Mutating a minibinder against a KstR2 C-terminal domain-containing protein

The binder covers a mostly helical surface where leucine, methionine and aromatic side chains lie among polar and charged ones. It belongs to the target, an HTH-type transcriptional repressor KstR2 C-terminal domain-containing protein from Gammaproteobacteria.

Target sequence: MAGVTEPAEQLRRGINAHLQILVSGSDMVYVLLFEWRSLRGSARREMIKLRDRYESLWAAMLKLLAEQGVIRKDMDLELLRLIGLGALNWVATWFREEGRYSLEDIGDFVWRMIRSAVLEEREQRIIS

Starting 63-residue binder: NEEEEALELLREMRAENPDDPFFQVIAEMFMVLLRYFASGGNREERREFAEFVLRFFRRLRRR

Structure prediction before any mutation:
């Protein structure tokens, strides 16, 4: 049972799930991330609400993990969310299915950075 | 057709995952896009998007 605790694994799974959505290869996912303002009428209003809900779910998960002692006490959770999701979203602008890096490669790299910089020391004991 | 099939898949998977709020939001986003493009997109783009949704969520369902 060495390795990441279940709460930290929740964060890892969330990061990987977010990446899978981003790198779908569909122009419509790009609309979700970067061009949603071009939607019209009720679709635009619904998408704004859904994006706000998604951000709030991330904020709530990070807050819970900090309360559980998984995330470092000195971490600014709002900046972590903003910068972290921004960095993940940026992957959609350069990722190519035929490129050098698989989605798993990217997910593993991001997770290693998160473990080192964001998690409490007891959560950092996994093999790197 | 693929659009109706994709919407039905998303409804089924939302019912299968009632306690996963991340999934609920993501699935609803795709449903909004499916309906939006059904009303105004060209036929080939609508089909391609619907086929993507089917592939993506079927893969996710198996995991």
């Amino acid at each position: 049972m060495a390795g990441v605790t279940e709460p930290a694994e929740q964060l890892r799974r969330g990061i990987n799930a977010h990446l899978q959505i981003l790198v779908s290869g569909s122009d419509m996912v790009y609309v979700l991330l970067f061009e949603w303002r071009s939607l019209r009428g009720s679709a635009r209003r619904e998408m704004i609400k859904l994006r706000d809900r998604y951000e709030s779910l991330w904020a709530a998960m990070l807050k819970l993990l900090a309360e559980q002692g998984v995330i470092r006490k000195d971490m600014d959770l709002e900046l972590l969310r903003l910068i972290g999701l921004g960095a993940l979203n940026w992957v959609a602008t350069w990722f190519r299915e035929e490129g050098r890096y698989s989605l798993e490669d990217i997910g593993d790299f991001v997770w290693r950075m998160i473990r080192s910089a964001v998690l409490e020391e007891r959560e950092q004991r996994i093999i790197s | 057709n693929e659009e109706e099939e994709a919407l039905e898949l998303l409804r089924e998977m939302r019912a299968e995952n009632p306690d996963d709020p991340f999934f609920q939001v993501i699935a609803e986003m795709f449903m909004v896009l499916l309906r939006y493009f059904a009303s105004g997109g060209n036929r080939e783009e609508r089909r391609e998007f619907a086929e993507f949704v089917l592939r993506f969520f079927r893969r996710l369902r198996r995991r």

All structures and effects on binding here are computed, not measured. Each mutant is made from, and compared with, the best design so far, called the incumbent; its mutations carry forward only if it takes that place. Mutations are always in the binder, which meets the target with helices 2 and 3.

1. On helix 2, F22 rests against target Y54, L57, W58 and M61, and V25 against L50, R53 and Y54. Do F22P and V25I leave binding unchanged? Prediction: No, binding drops sharply. I25 adds target L57, but P22 keeps only L57. Lost aromatic packing is a likely contributor.

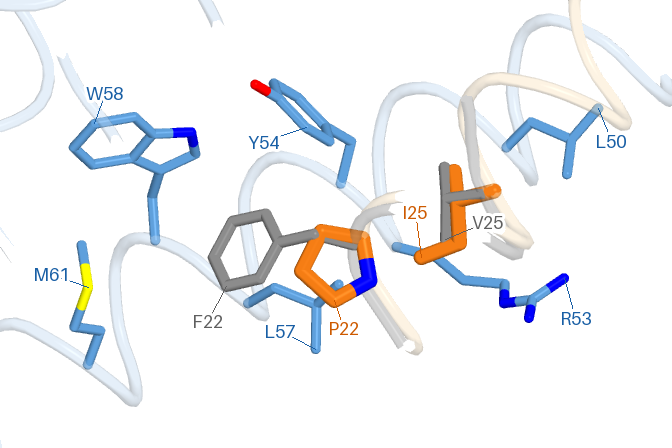
F22P and V25I near target Y54, L57 and W58, with old side chains gray, new ones orange and target residues blue. The close-ups each come from a single predicted structure, whose polar contacts are dashed; the description keeps to bonds found in a majority of the models.

2. F22 lies in that patch around target W58, while F37, further along helix 2, touches target M28. Is the F22I/F37V mutant likely to gain or lose affinity? Prediction: Likely to lose it. V37 still meets M28, but I22 misses target W58 and M61, perhaps because it lacks the ring's reach.

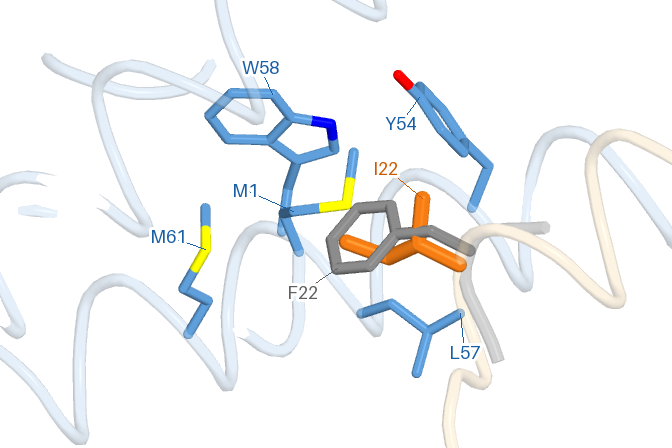
F22I beside target Y54, L57, W58 and M61.

3. On helix 2, E28 touches target L50 and forms a salt bridge with R53; F30 meets target V29 and L32. Would E28F with F30M make a stronger or weaker binder? Prediction: Much weaker. The mutant cannot be placed reliably, so the lost charge pairing is only a possible cause.

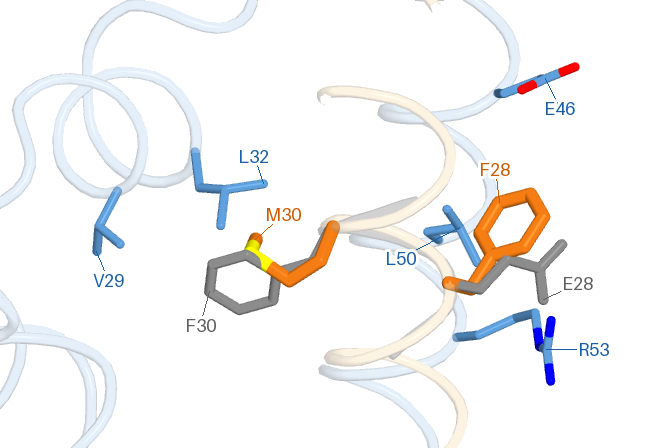
E28F and F30M laid onto the incumbent's pose, near target V29, L32, L50 and R53.

4. L33 on helix 2 contacts target L32, L39 and M47, and F56 on helix 3 contacts target Q20 and I21. Would one expect L33M/F56M to bind less well than the incumbent? Prediction: Yes, weaker binding is expected. M33 adds target V31, M56 trades Q20 for S24, and binder F30 loses target V29. These small shifts offer no clear explanation.

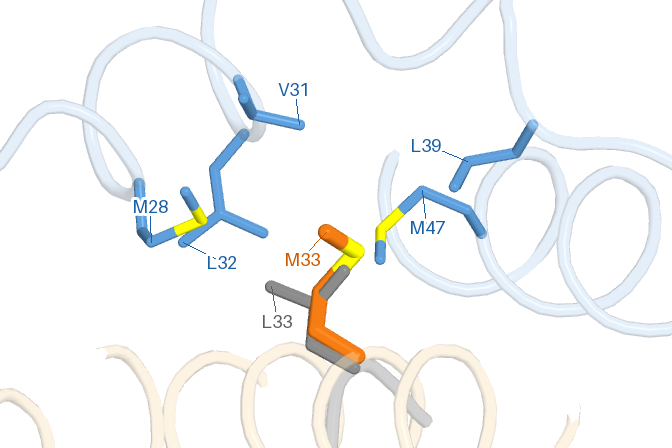
L33M among target V31, L32, L39 and M47.

5. On helix 2, I26 touches target I21 and Y54, and V32 sits against target A43, E46 and M47. How does I26V/V32Y fare against the incumbent? Prediction: Far worse. No dependable bound arrangement emerges; tyrosine may be too bulky for valine's place.

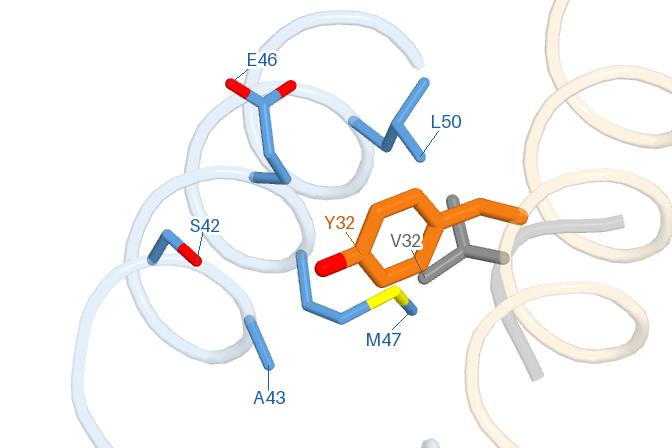
V32Y near target A43, E46 and M47.

6. Binder F22 and V25 both lean on target Y54. Does enlarging them through F22W and V25Y leave binding unchanged? Prediction: No, binding falls steeply. The binder's position becomes uncertain, possibly because larger rings a helical turn apart overfill the site.

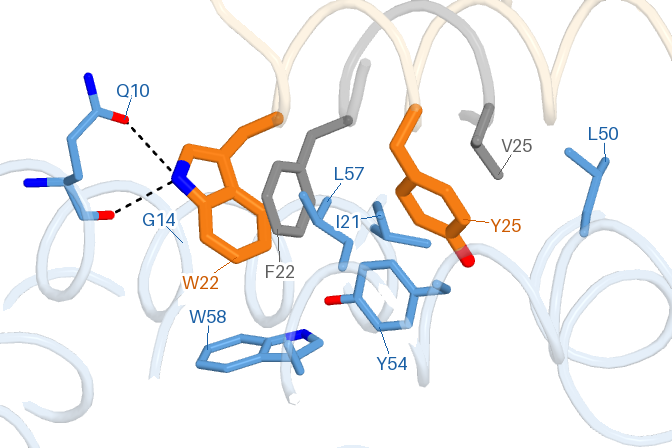
F22W and V25Y with target L50, Y54, L57 and W58.

7. V25 contacts target L50, R53 and Y54, while F52 on helix 3 covers target S24, S26 and V29. Is V25Y/F52T likely to gain or lose affinity? Prediction: Likely to lose a great deal. The binder shifts: Y25 meets target R51 instead of R53, T52 only grazes target M28, and F22 leaves target L57 and W58. Tyrosine's bulk may displace helix 2, though F52T could contribute.

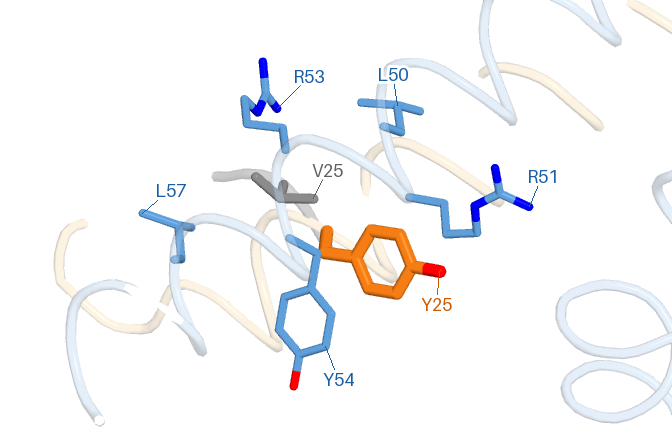
V25Y beside target L50, R51, R53 and Y54.

8. M29, midway along helix 2, reaches target L32, M47, L50 and R51; F37 touches target M28. Would M29I with F37L give a stronger or weaker binder? Prediction: Neither, and the incumbent stays. I29 keeps M47 and L50, and L37 brushes target L32. New helix 3 contacts, including a hydrogen bond from binder E48 to target S26, may offset the losses.

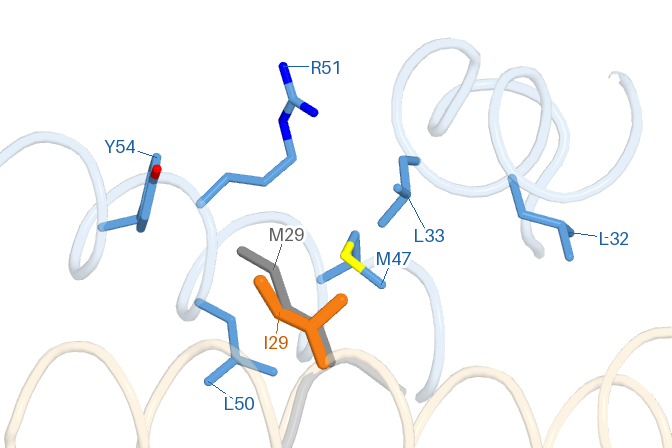
M29I among target L32, M47, L50 and R51.

9. M29 sits by target M47 and L50, and Y36, two turns on, lies against target L39 and A43. Would one expect M29F/Y36F to bind less well? Prediction: Yes, much less well. Without a trustworthy placement, the effects of a rigid ring at 29 and a missing hydroxyl at 36 remain guesses.

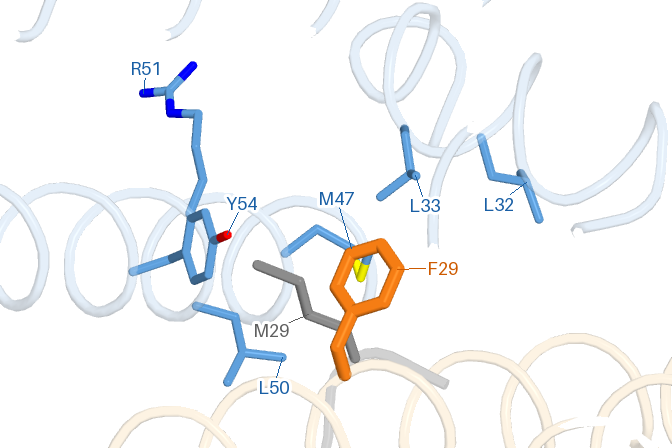
M29F with target L32, M47, L50 and R51.

10. F52 covers target S24, S26 and V29, and F56 covers Q20 and I21. How does F52M/F56Y compare with the incumbent? Prediction: About equally, so it is not kept. M52 retains only S24 and Y56 only Q20, suggesting that this partly polar edge does not demand phenylalanine.

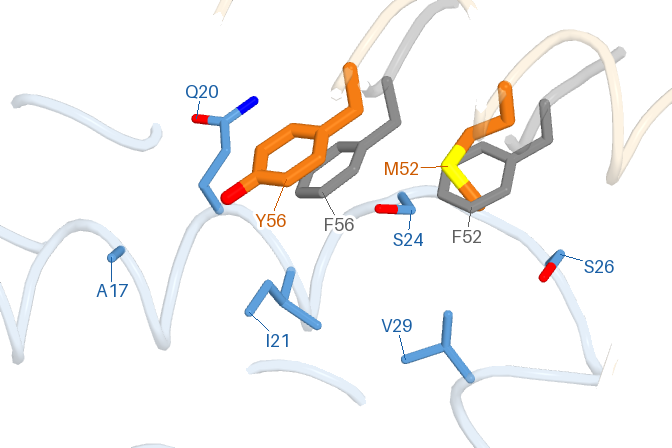
F52M and F56Y near target Q20, I21, S24 and S26.

11. On helix 3, F49 touches target M28, and F56 touches target Q20 and I21. Do F49L and F56L leave binding unchanged? Prediction: Yes, roughly, and the incumbent stays. L49 holds M28 and L56 holds I21, so a smaller hydrophobic side chain seems sufficient here.

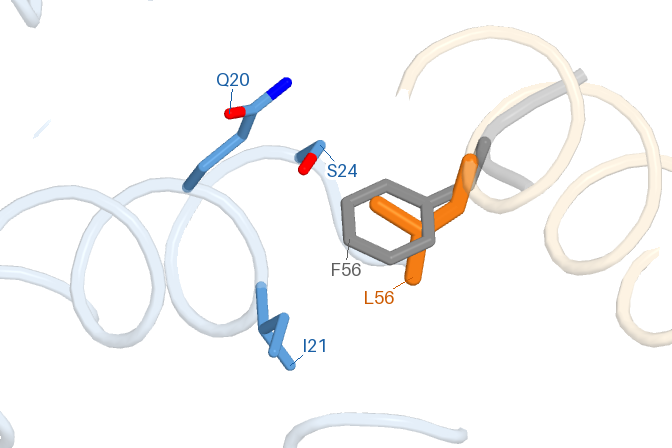
F56L beside target Q20, I21 and S24.

12. F37 rests on target M28, while R63, at the binder's tail, has no steady partner. Is F37L/R63Q likely to gain or lose affinity? Prediction: Likely to gain, and it becomes the incumbent. L37 keeps M28, Q63 skims target Q20, and binder L33 loses target L32. The contacts do not explain the gain, and neither mutation can take sole credit.

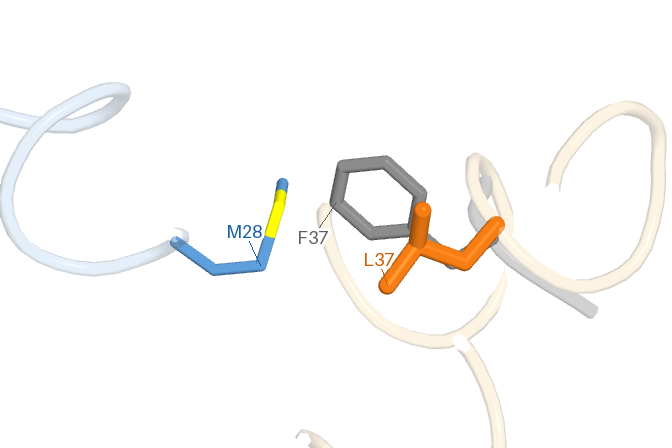
F37L next to target M28.

13. L33 now touches target M28, L39 and M47, and F52 covers target S24, S26 and V29. Would L33Y with F52Q make a stronger or weaker binder? Prediction: Stronger, and this is the new incumbent. Y33 keeps leucine's partners and adds target V31, Q52 hydrogen-bonds to target D27, and binder M29 and F30 move onto target M28. The ring's longer reach and an amide suited to the polar edge may both help.

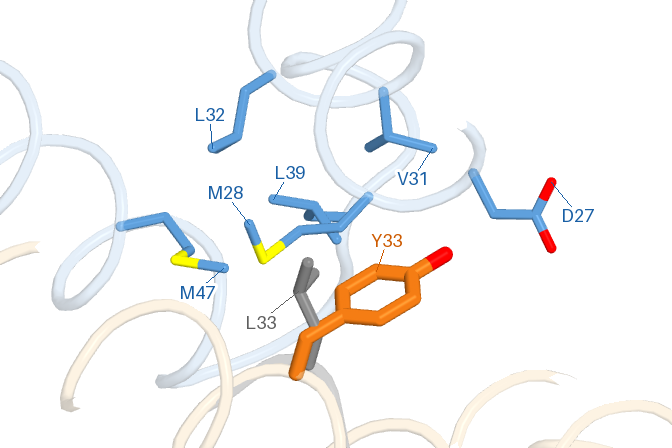
L33Y among target M28, V31, L39 and M47.

14. F22 contacts target Y54, L57 and W58, whereas binder L54 on helix 3 makes no lasting contact. Would one expect F22A/L54R to bind less well? Prediction: Yes, far weaker binding is expected. A22 retains only Y54, and R54 finds no steady partner. Removing the ring probably empties the patch, although arginine might also disturb the binder's fold.

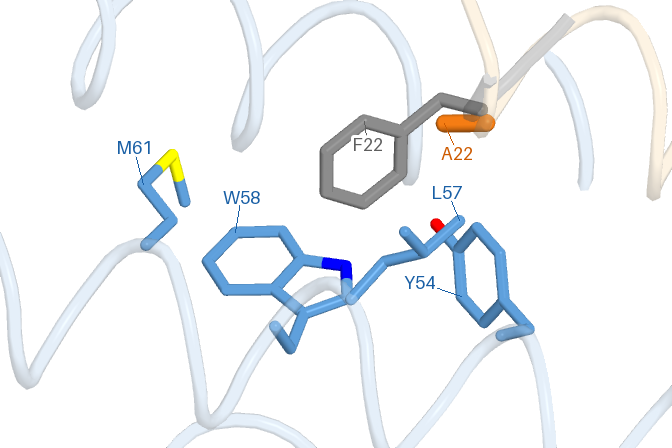
F22A beside target Y54, L57 and W58.

15. F30 now lies on target G25 and M28, and Y36 on target L39, R40 and A43. How does F30A/Y36D fare against the incumbent? Prediction: Far worse. A30 scarcely reaches the target, D36 loses R40, and binder Y33 parts from target M28 and M47. Losing both rings probably loosens the surrounding hydrophobic packing.

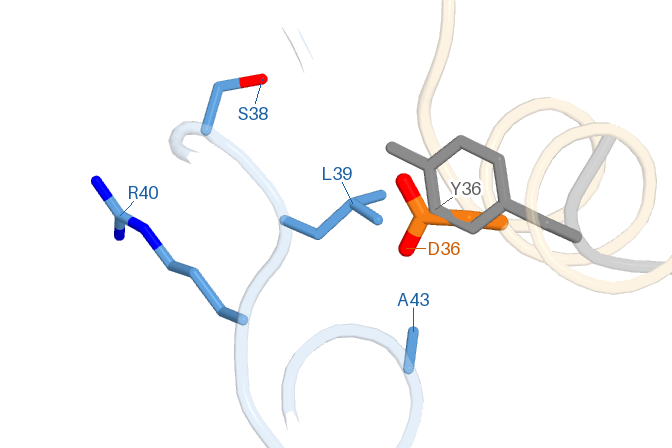
Y36D near target L39, R40 and A43.

16. I26 touches target I21 and Y54, and V32 touches target E46 and M47. Do I26M and V32F leave binding unchanged? Prediction: No, binding goes down greatly. F32 adds target A43 and L50, but M26 loses Y54, and binder V25, M29 and Y33 lose target L50, M47 and L39, respectively. The ring may prop its neighbors away from the surface.

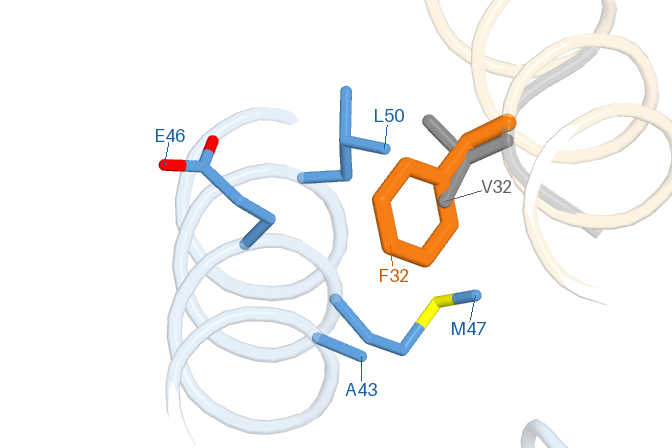
V32F with target A43, E46, M47 and L50.

17. I26 spans target I21 and Y54, while R62, at the end of helix 3, has no regular contact. Is I26V/R62A likely to gain or lose affinity? Prediction: Likely neither, so the incumbent remains. V26 keeps both partners, and A62 gains none. This tolerance points toward V32Y as the trouble in mutant 5, although that came from an earlier incumbent.

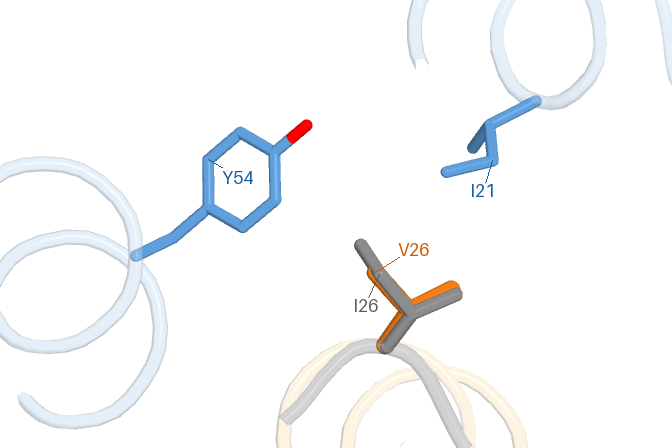
I26V beside target I21 and Y54.

18. Near opposite ends of helix 2, F22 meets target Y54, L57 and W58, and Y36 meets target L39, R40 and A43. Would F22A with Y36D give a stronger or weaker binder? Prediction: Much weaker. A22 loses L57 and W58, D36 loses R40, and binder E28 comes near the like-charged target E46. Both ends of the helix probably lose their grip.

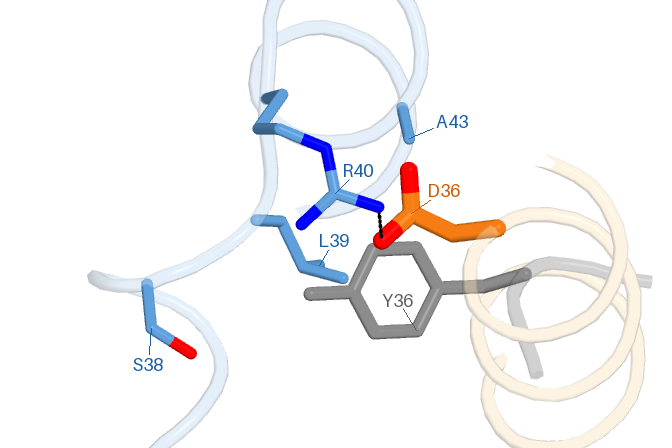
Y36D with target S38, L39, R40 and A43.

19. V25 sits against target L50, R53 and Y54, and Y36 against target L39, R40 and A43. Would one expect V25I/Y36D to bind less well? Prediction: Yes, by a wide margin. I25 adds target L57, but D36 loses R40. As in every Y36D mutant, binder M29 and Y33 leave target M28, and Y33 leaves M47, suggesting that a short, charged side chain cannot support this packing.

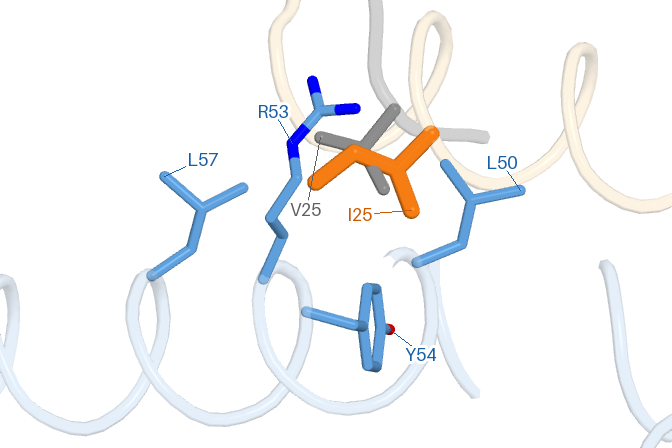
V25I among target L50, R53, Y54 and L57.

The best design is mutant 13, which carries L33Y, F37L, F52Q and R63Q. It is predicted to bind far better than the start, with a confidently modelled interface.

Final sequence: NEEEEALELLREMRAENPDDPFFQVIAEMFMVYLRYLASGGNREERREFAEQVLRFFRRLRRQ

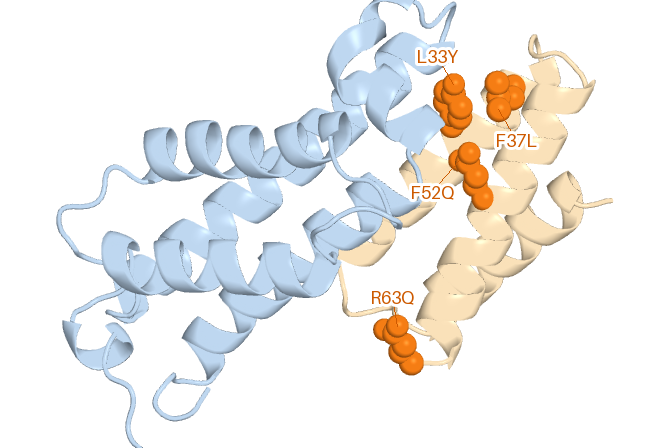
The whole final complex, with the target pale blue, the binder pale orange and side chains that differ from the start as orange spheres.

What does this target want from a binder? The predictions favor a hydrophobic stripe along helix 2 with a ring near each end: F22 against target Y54, L57 and W58, and Y36 against target L39, R40 and A43. Between them they favor compact valines at 25 and 32, isoleucine or valine at 26, and M29, F30 and Y33 gathered around target M28, with leucine at 37.

Helix 3 appears more forgiving. Phenylalanine or leucine serves at 49 and 56, and glutamine at 52, favored together with Y33, offers a hydrogen bond to target D27.

Because the mutations come in pairs, blame for any single one is an inference. Still, the predictions consistently disfavor mutants that replace F22 or F30, enlarge V25, put an aromatic ring at 32, or swap Y36 for aspartate.